The target is a spermine/spermidine acetyltransferase from Acholeplasmataceae: MEYIEIDKKHPPLEVLNLTLKDNQKAYLDPLPVMLKEYENKDQWKAFSIHLDDECHTTIGFAISGRHGNHNTWIEDLMIDKNYQGKGYGTEAIKHLITFLVDTYHIKHVYLSCCSTNTYAFNIYSKLGFKKTNRVNEYNEDILVYTVK

The starting design is a 90-residue minibinder: MTTIKPLPKGENAITLLIYIDGELIMSATVADLPDPRIVRIAIIGKPKIMVFGKLSDEDVYKAFREAAEKVGNPELADEIMKAWKEVKSQ

Computed backbone of the complex, before any changes:
Amino acid sequence: MEYIEIDKKHPPLEVLNLTLKDNQKAYLDPLPVMLKEYENKDQWKAFSIHLDDECHTTIGFAISGRHGNHNTWIEDLMIDKNYQGKGYGTEAIKHLITFLVDTYHIKHVYLSCCSTNTYAFNIYSKLGFKKTNRVNEYNEDILVYTVK
Amino acid sequence: MTTIKPLPKGENAITLLIYIDGELIMSATVADLPDPRIVRIAIIGKPKIMVFGKLSDEDVYKAFREAAEKVGNPELADEIMKAWKEVKSQ
């Protein structure tokens, strides 16, 4: 897969057209809101995710970066509903971990996961993310991956 | 001027984008999932509102009122409620 940094102020139309399953829509902010929230935050990068096919099909979106001087985060990751269940989300998380370590040289990568989103939690747990027993301001569990 | 733009309707979820004077200020998602109804309101630059449970339409409206107060626009709750009901009836 290819990962292309996008302009948060002028997102490509194919990124704006990404679609979630109905049972996932309550767990993520809409793309326009995510992009607006991060548009002036230089330590946060937005990426479009593409297949290596002839059309370079856009299949996903992610925001990741550094929160102050302390830790790196995968803030948002979505794979279009038509491309889920194929391992693309797992591959994207692994790429983002590598990107964050290479960019910021910090060994801890954080994300948050709503306690009712058991599907996403199982994916993160299988990848080696562990509960920190902390929650964010939205009462979502905070998970950490430690790079060796 | 308030503009409310619905995203394409899902079978069990409605998402509205709320603009004031051309600026995106919040979104509101109401999802009717099998076990709980979920209301998620993302407000630019402010904490989100998330409510889970066996929620009535009146409980959904209460969440819209909370969001409207957080942005200093109490009348916005009725506009969001009207837009939600219109999309829901389609």

The site runs mainly from target Asp22 to Tyr38, across two helical segments and the loop between them, with target Glu75 and the loops around Thr116 and Tyr138 nearby. It mixes nonpolar side chains, such as Pro30, Pro32 and Val33, with acidic residues and lysines, and the binder covers it with several strands and loops. All structures and outcomes here are computed predictions, not measurements. Each step edits the template, meaning the best binder design so far.

The first step, Met26Leu, leaves predicted affinity about the same. Binder Met26, on the third strand, only grazes target Val33, and leucine finds no lasting contact. Both side chains appear marginal to the interface, and the template is unchanged.

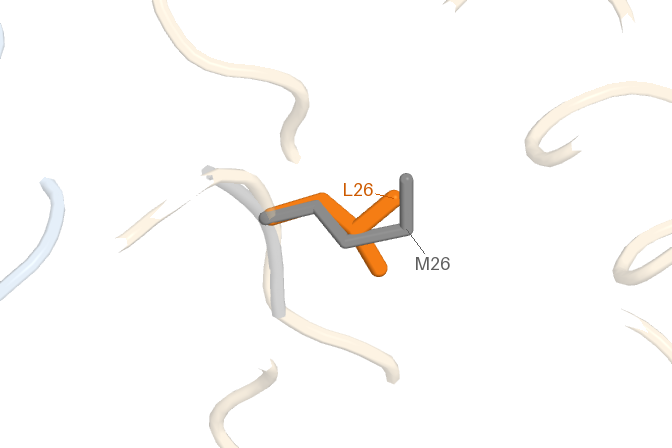
Met26Leu is shown with the old side chain in gray and the new in orange; target residues, blue in the other close-ups, are too distant to be drawn. In every panel, a dashed line is a polar contact in that particular model; the text follows the consensus of the predictions, so the two can differ.

Arg40Leu with Met50Phe makes the modelled interaction much weaker. Binder Arg40, on the fourth strand, hydrogen-bonds to the backbone of target Ala26 and Tyr27 and forms a salt bridge with target Asp29. Leucine can do neither and only brushes this stretch. On the fifth strand, binder Phe50 gains packing against target Tyr27, so the lost polar contacts are the likelier cause, although the edits are not tested separately.

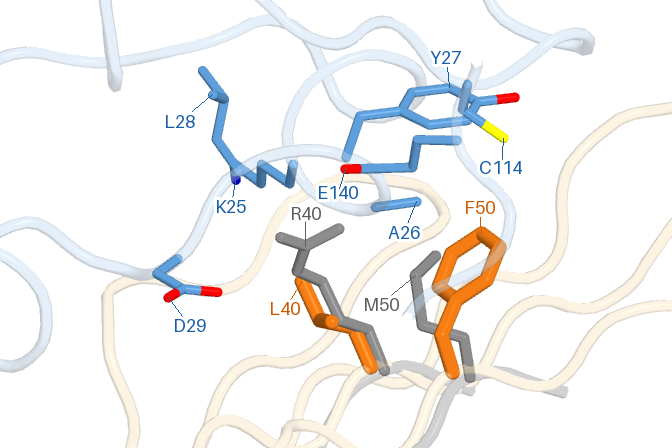
Arg40Leu and Met50Phe are shown with target Lys25 through Asp29, Cys114 and Glu140.

With Gly10Leu, predicted affinity decreases. The binder's loop glycine hardly reaches target Asp22 and Lys25, whereas leucine rests against both. However, binder Glu11 now lies close to target Asp22. Repulsion between these acids, or the loss of glycine's backbone freedom, may outweigh the added packing, and the edit is dropped.

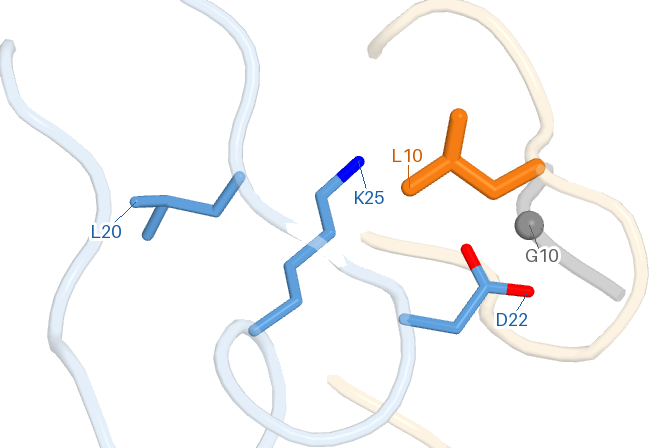
Gly10Leu is shown beside target Leu20, Asp22 and Lys25.

Ala42Arg gives a better predicted binder and becomes the template. Alanine at this fourth-strand position contacts only target Asp29. Arginine extends across target Val33 and Met34 and forms salt bridges with target Asp29 and Glu75, so its hydrocarbon stem and charged tip both find suitable partners. Elsewhere, binder Arg40 and Lys48 gain salt bridges with target Glu140, while Arg40 gives up its contacts with target Ala26.

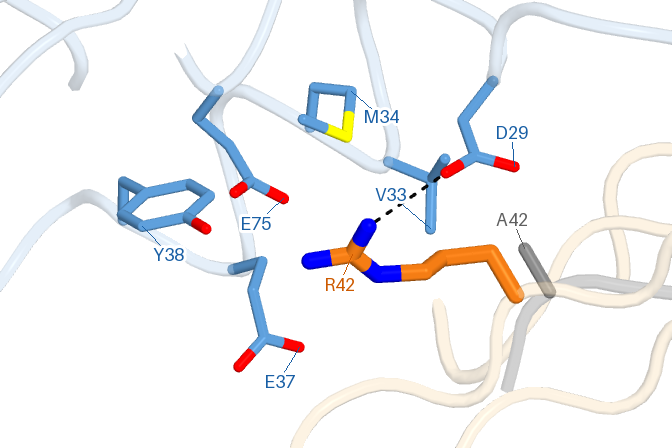
Ala42Arg is shown among target Asp29, Val33, Met34, Glu37, Tyr38 and Glu75.

Arg42Leu with Pro47Leu is strongly disfavored by the calculation and is not kept. The pair removes the salt bridges of binder Arg42 and replaces a loop proline that lies against target Glu137 and Tyr138. The variant cannot be placed reliably on the target, so its contacts are unknown and neither edit can be singled out.

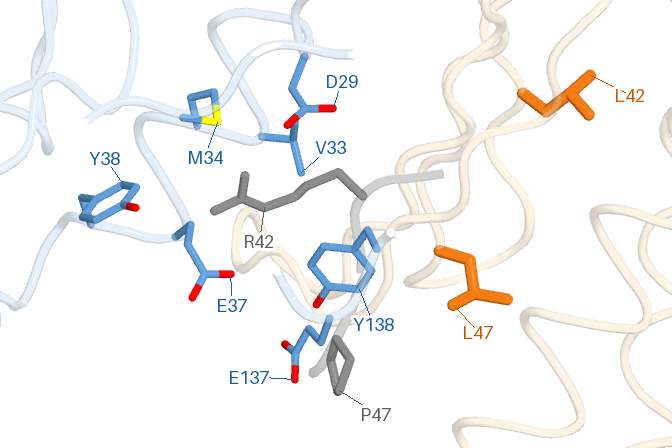
Arg42Leu and Pro47Leu are laid onto the earlier design's pose, near target Asp29, Val33, Met34, Glu37, Glu137 and Tyr138.

The next step combines Pro36Met and Lys48Gly, and predicted affinity increases. On the binder's fourth strand, methionine settles against target Thr116, which proline scarcely reaches. Glycine gives up the loop lysine's contacts with target Tyr138 and Glu140, while binder Arg42 gains packing and a salt bridge with target Glu37. The gains plausibly outweigh the losses, but the share of each edit is unresolved. Both enter the template.

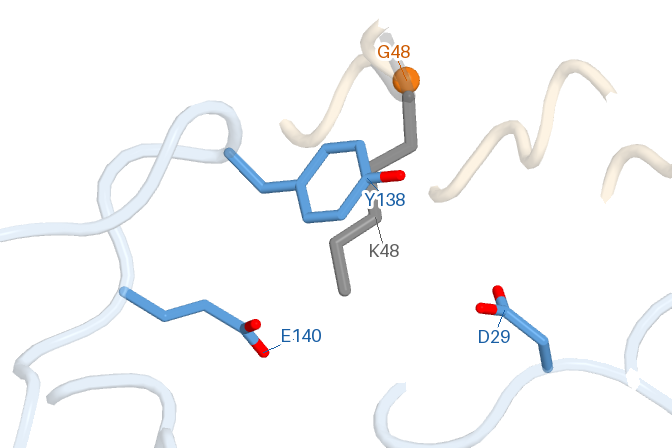
Lys48Gly is shown with target Asp29, Tyr138 and Glu140.

Arg42Tyr is predicted to be harmless, with no clear gain. Tyrosine loses the salt bridges but covers the same target residues, Asp29, Val33, Met34 and Glu37, and hydrogen-bonds to Glu37. This suggests that spanning the patch matters more than carrying a positive charge. The template retains arginine.

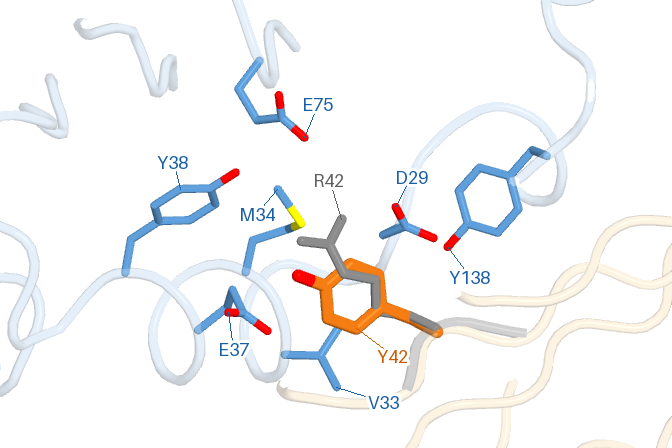
Arg42Tyr is shown with target Asp29, Val33, Met34, Glu37 and Glu75.

Arg40Glu with Ile43Val yields a much poorer predicted binder and is discarded. No dependable arrangement of the complex emerges, so only the old contacts offer an explanation. Binder Ile43 makes little contact, whereas Arg40 pairs with target Asp29 and Glu140. A glutamate facing those acids would probably be repelled, making the charge reversal the likelier cause.

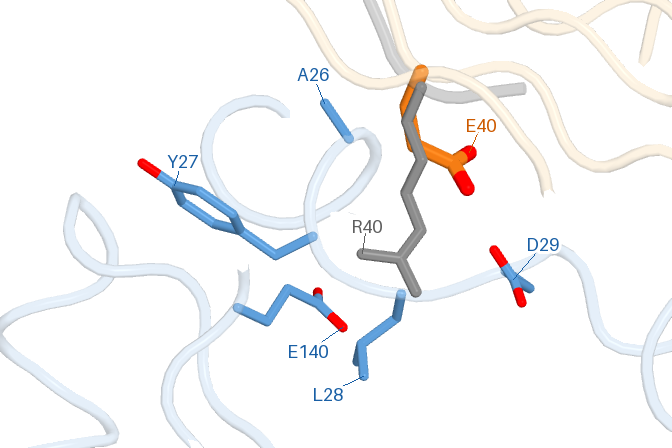
Arg40Glu is shown with target Ala26 through Asp29 and Glu140.

With Thr15Ser and Phe52Lys, the modelled interaction gets stronger, and both edits are carried forward. On the binder's second strand, serine loses most of threonine's contact with target Pro30. On the fifth, lysine lies against target Cys114 and Thr116, as phenylalanine does. Binder Glu11 is no longer close to the like-charged target Asp22, which may help, but the contacts of the edited residues do not explain the gain.

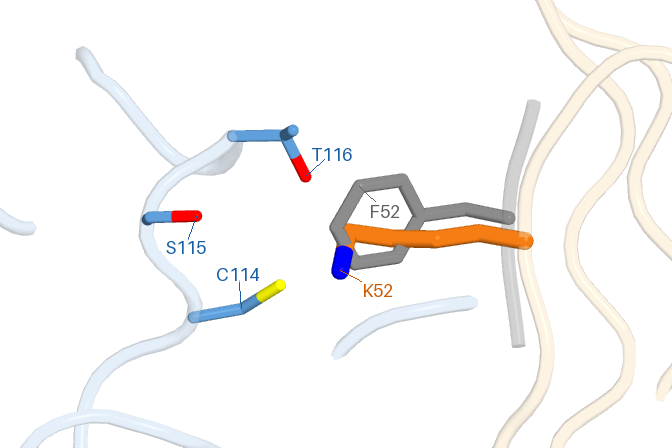
Phe52Lys is shown beside target Cys114, Ser115 and Thr116.

Glu11Val with Ile44Lys sharply decreases predicted affinity and is rejected. Binder position 11 keeps its backbone hydrogen bond to target Asp22. In another binder loop, Ile44 packs against target Val33, Lys36 and Glu37, and lysine loses nearly all of this contact. The salt bridges from binder Glu23 to target Lys36 and from binder Arg42 to target Glu37 also disappear. The damage thus seems to center on position 44.

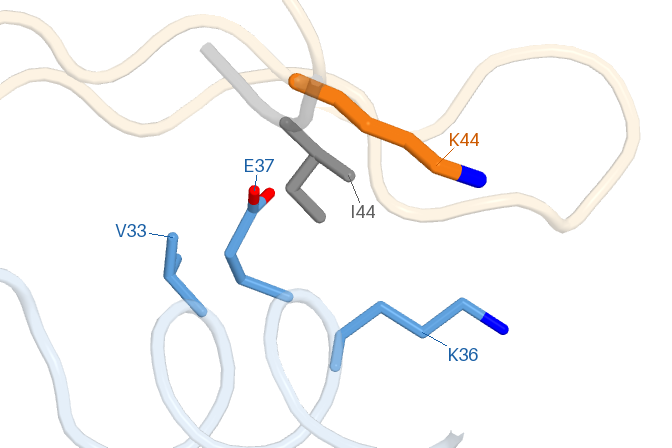
Ile44Lys is shown with target Val33, Lys36 and Glu37.

Leu33Ser is about neutral in the calculation, and the template stands. Serine loses the third-strand leucine's contact with target Asn23, while binder Thr29 gains packing against target Lys25 and Ala26. Either the leucine contributes little or the new contacts compensate.

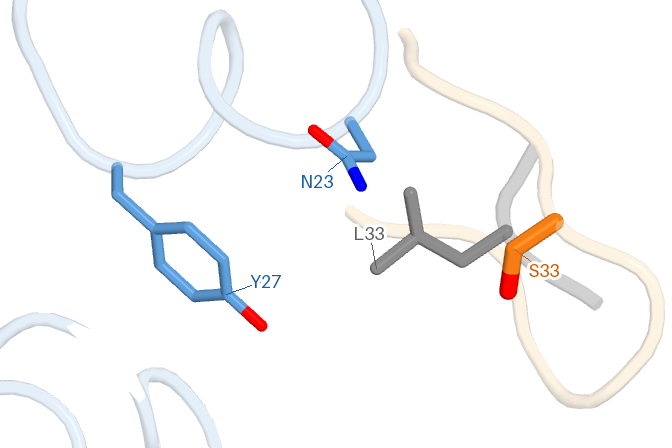
Leu33Ser is shown near target Asn23 and Tyr27.

After Ala13Thr and Arg42Phe, the modelled interaction is about as strong as before. On the binder's second strand, threonine keeps alanine's contact with target Lys25 and adds hydrogen bonds to target Asp22. Phenylalanine forms no salt bridges but still covers target Asp29, Val33, Met34 and Glu37. This agrees with the tyrosine result, although the threonine could be offsetting a loss. Neither edit is adopted.

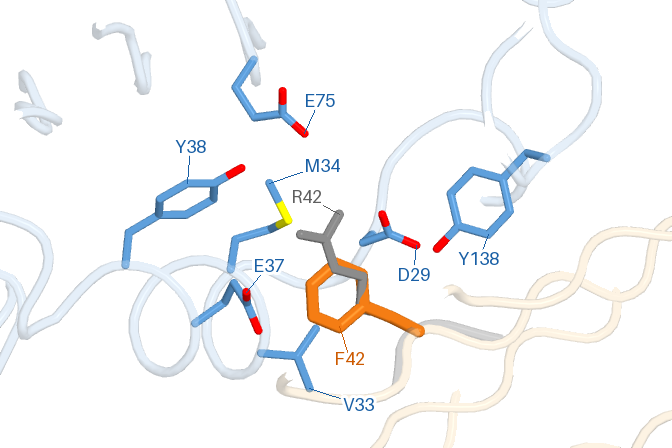
Arg42Phe is shown among target Asp29, Val33, Met34, Glu37 and Glu75.

Pro8Asp with Leu24Phe is predicted to be harmful and is set aside. Binder loop position 8 only skims target Lys25 with either side chain. On the third strand, phenylalanine keeps leucine's contacts with target Pro32 and Val33 but also reaches target Lys36, which loses its salt bridge to binder Glu23. The larger ring may disturb that pairing, though replacing the proline could also carry a cost.

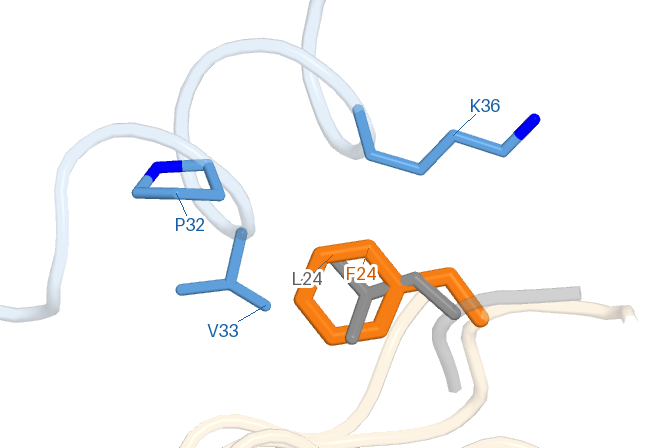
Leu24Phe is shown with target Pro32, Val33 and Lys36.

Ile44Arg and Lys52Leu together weaken the modelled interaction, so the template stays. Arginine loses isoleucine's packing against target Val33 and Glu37 and puts a positive charge beside target Lys36. Binder Arg42 again loses its hold on target Glu37. Leucine, meanwhile, retains little of the lysine's contact with target Cys114 and Thr116, so either edit could contribute.

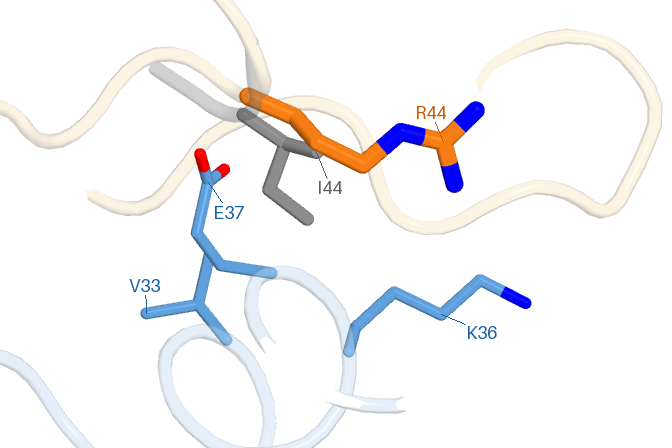
Ile44Arg is shown beside target Val33, Lys36 and Glu37.

Leu17Phe produces a poorer predicted binder and is not retained. Both side chains at this second-strand position lie against target Pro30 and Pro32, but with phenylalanine present, binder Leu7 loses its contact with target Pro30. The ring reaches no new partner and may crowd a surface that leucine already fits.

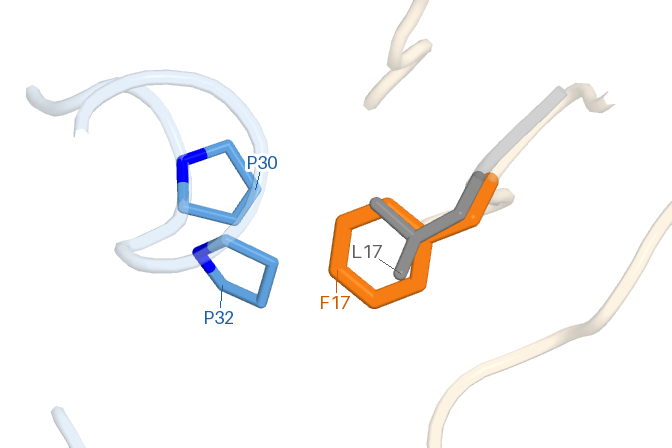
Leu17Phe is shown with target Pro30 and Pro32.

Glu11Asn with Ile49Leu has little effect on predicted affinity, and the template is unchanged. Binder position 11 hydrogen-bonds to target Asp22 through its backbone, which asparagine preserves. On the binder's fifth strand, position 49 makes only glancing contact with target Tyr138 before and after.

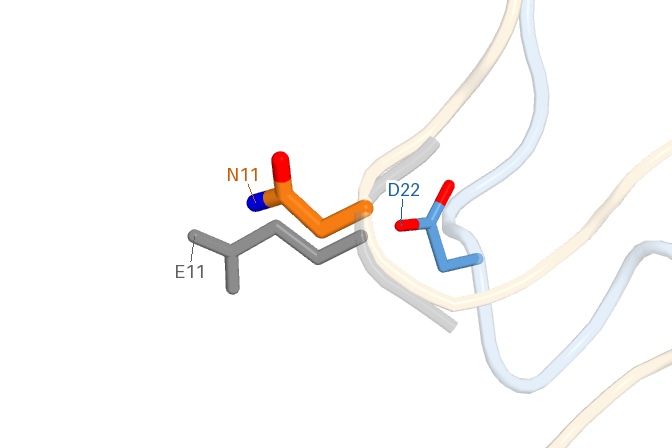
Glu11Asn is shown next to target Asp22.

Arg42Asn with Ile44Tyr is predicted to be very harmful. The short asparagine hydrogen-bonds to target Asp29 and Tyr138 but, unlike arginine, does not reach target Met34, Glu37 or Glu75. Of isoleucine's partners, tyrosine keeps only target Lys36, and binder Gly45 loses its backbone hydrogen bond to target Glu37. Together the edits appear to loosen the fit along this target helix, and neither is kept.

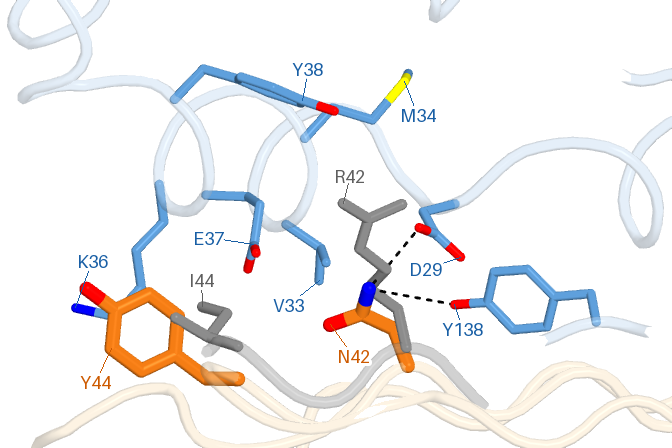
Arg42Asn and Ile44Tyr are shown with target Asp29, Val33, Met34, Lys36, Glu37 and Tyr138.

The best design overall carries Thr15Ser, Pro36Met, Ala42Arg, Lys48Gly and Phe52Lys. It is a far better predicted binder than the starting design, and its interface is modelled with confidence.

Its sequence is: MTTIKPLPKGENAISLLIYIDGELIMSATVADLPDMRIVRIRIIGKPGIMVKGKLSDEDVYKAFREAAEKVGNPELADEIMKAWKEVKSQ

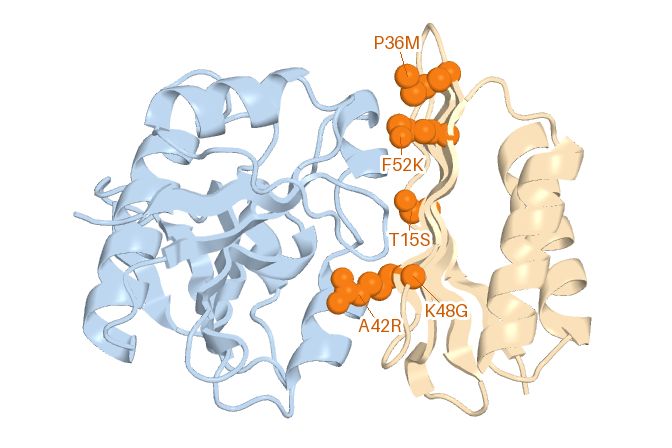
The whole final complex is shown with the target in pale blue, the binder in pale orange and the side chains that differ from the start as orange spheres.

Against this target, the predictions favor an interface built around binder positions 40, 42 and 44. Position 40 suits arginine, which bonds to the backbone of target Tyr27 and pairs with target Asp29 and Glu140. Position 42 suits a side chain large enough to span target Asp29, Val33, Met34 and Glu37: arginine, tyrosine or, apparently, phenylalanine. Position 44 suits the nonpolar isoleucine, set against target Val33, Lys36 and Glu37. The calculation disfavors designs with leucine or glutamate at 40, leucine or asparagine at 42, and lysine, arginine or tyrosine at 44, although each of these comes with a second edit.

Around this center, the predictions favor leucine over phenylalanine at binder position 17, and probably at 24, over the target's Pro30, Pro32 and Val33 surface. They also favor glycine over leucine at binder position 10, and designs that keep binder Glu23 paired with target Lys36. Binder Met36 and Lys52 cover the target loop around Thr116, each favored as part of a pair of edits, while binder positions 26, 33 and 49 tolerate the substitutions tried. Added bulk or charge is best avoided where it is predicted to displace neighboring contacts or bring like charges together.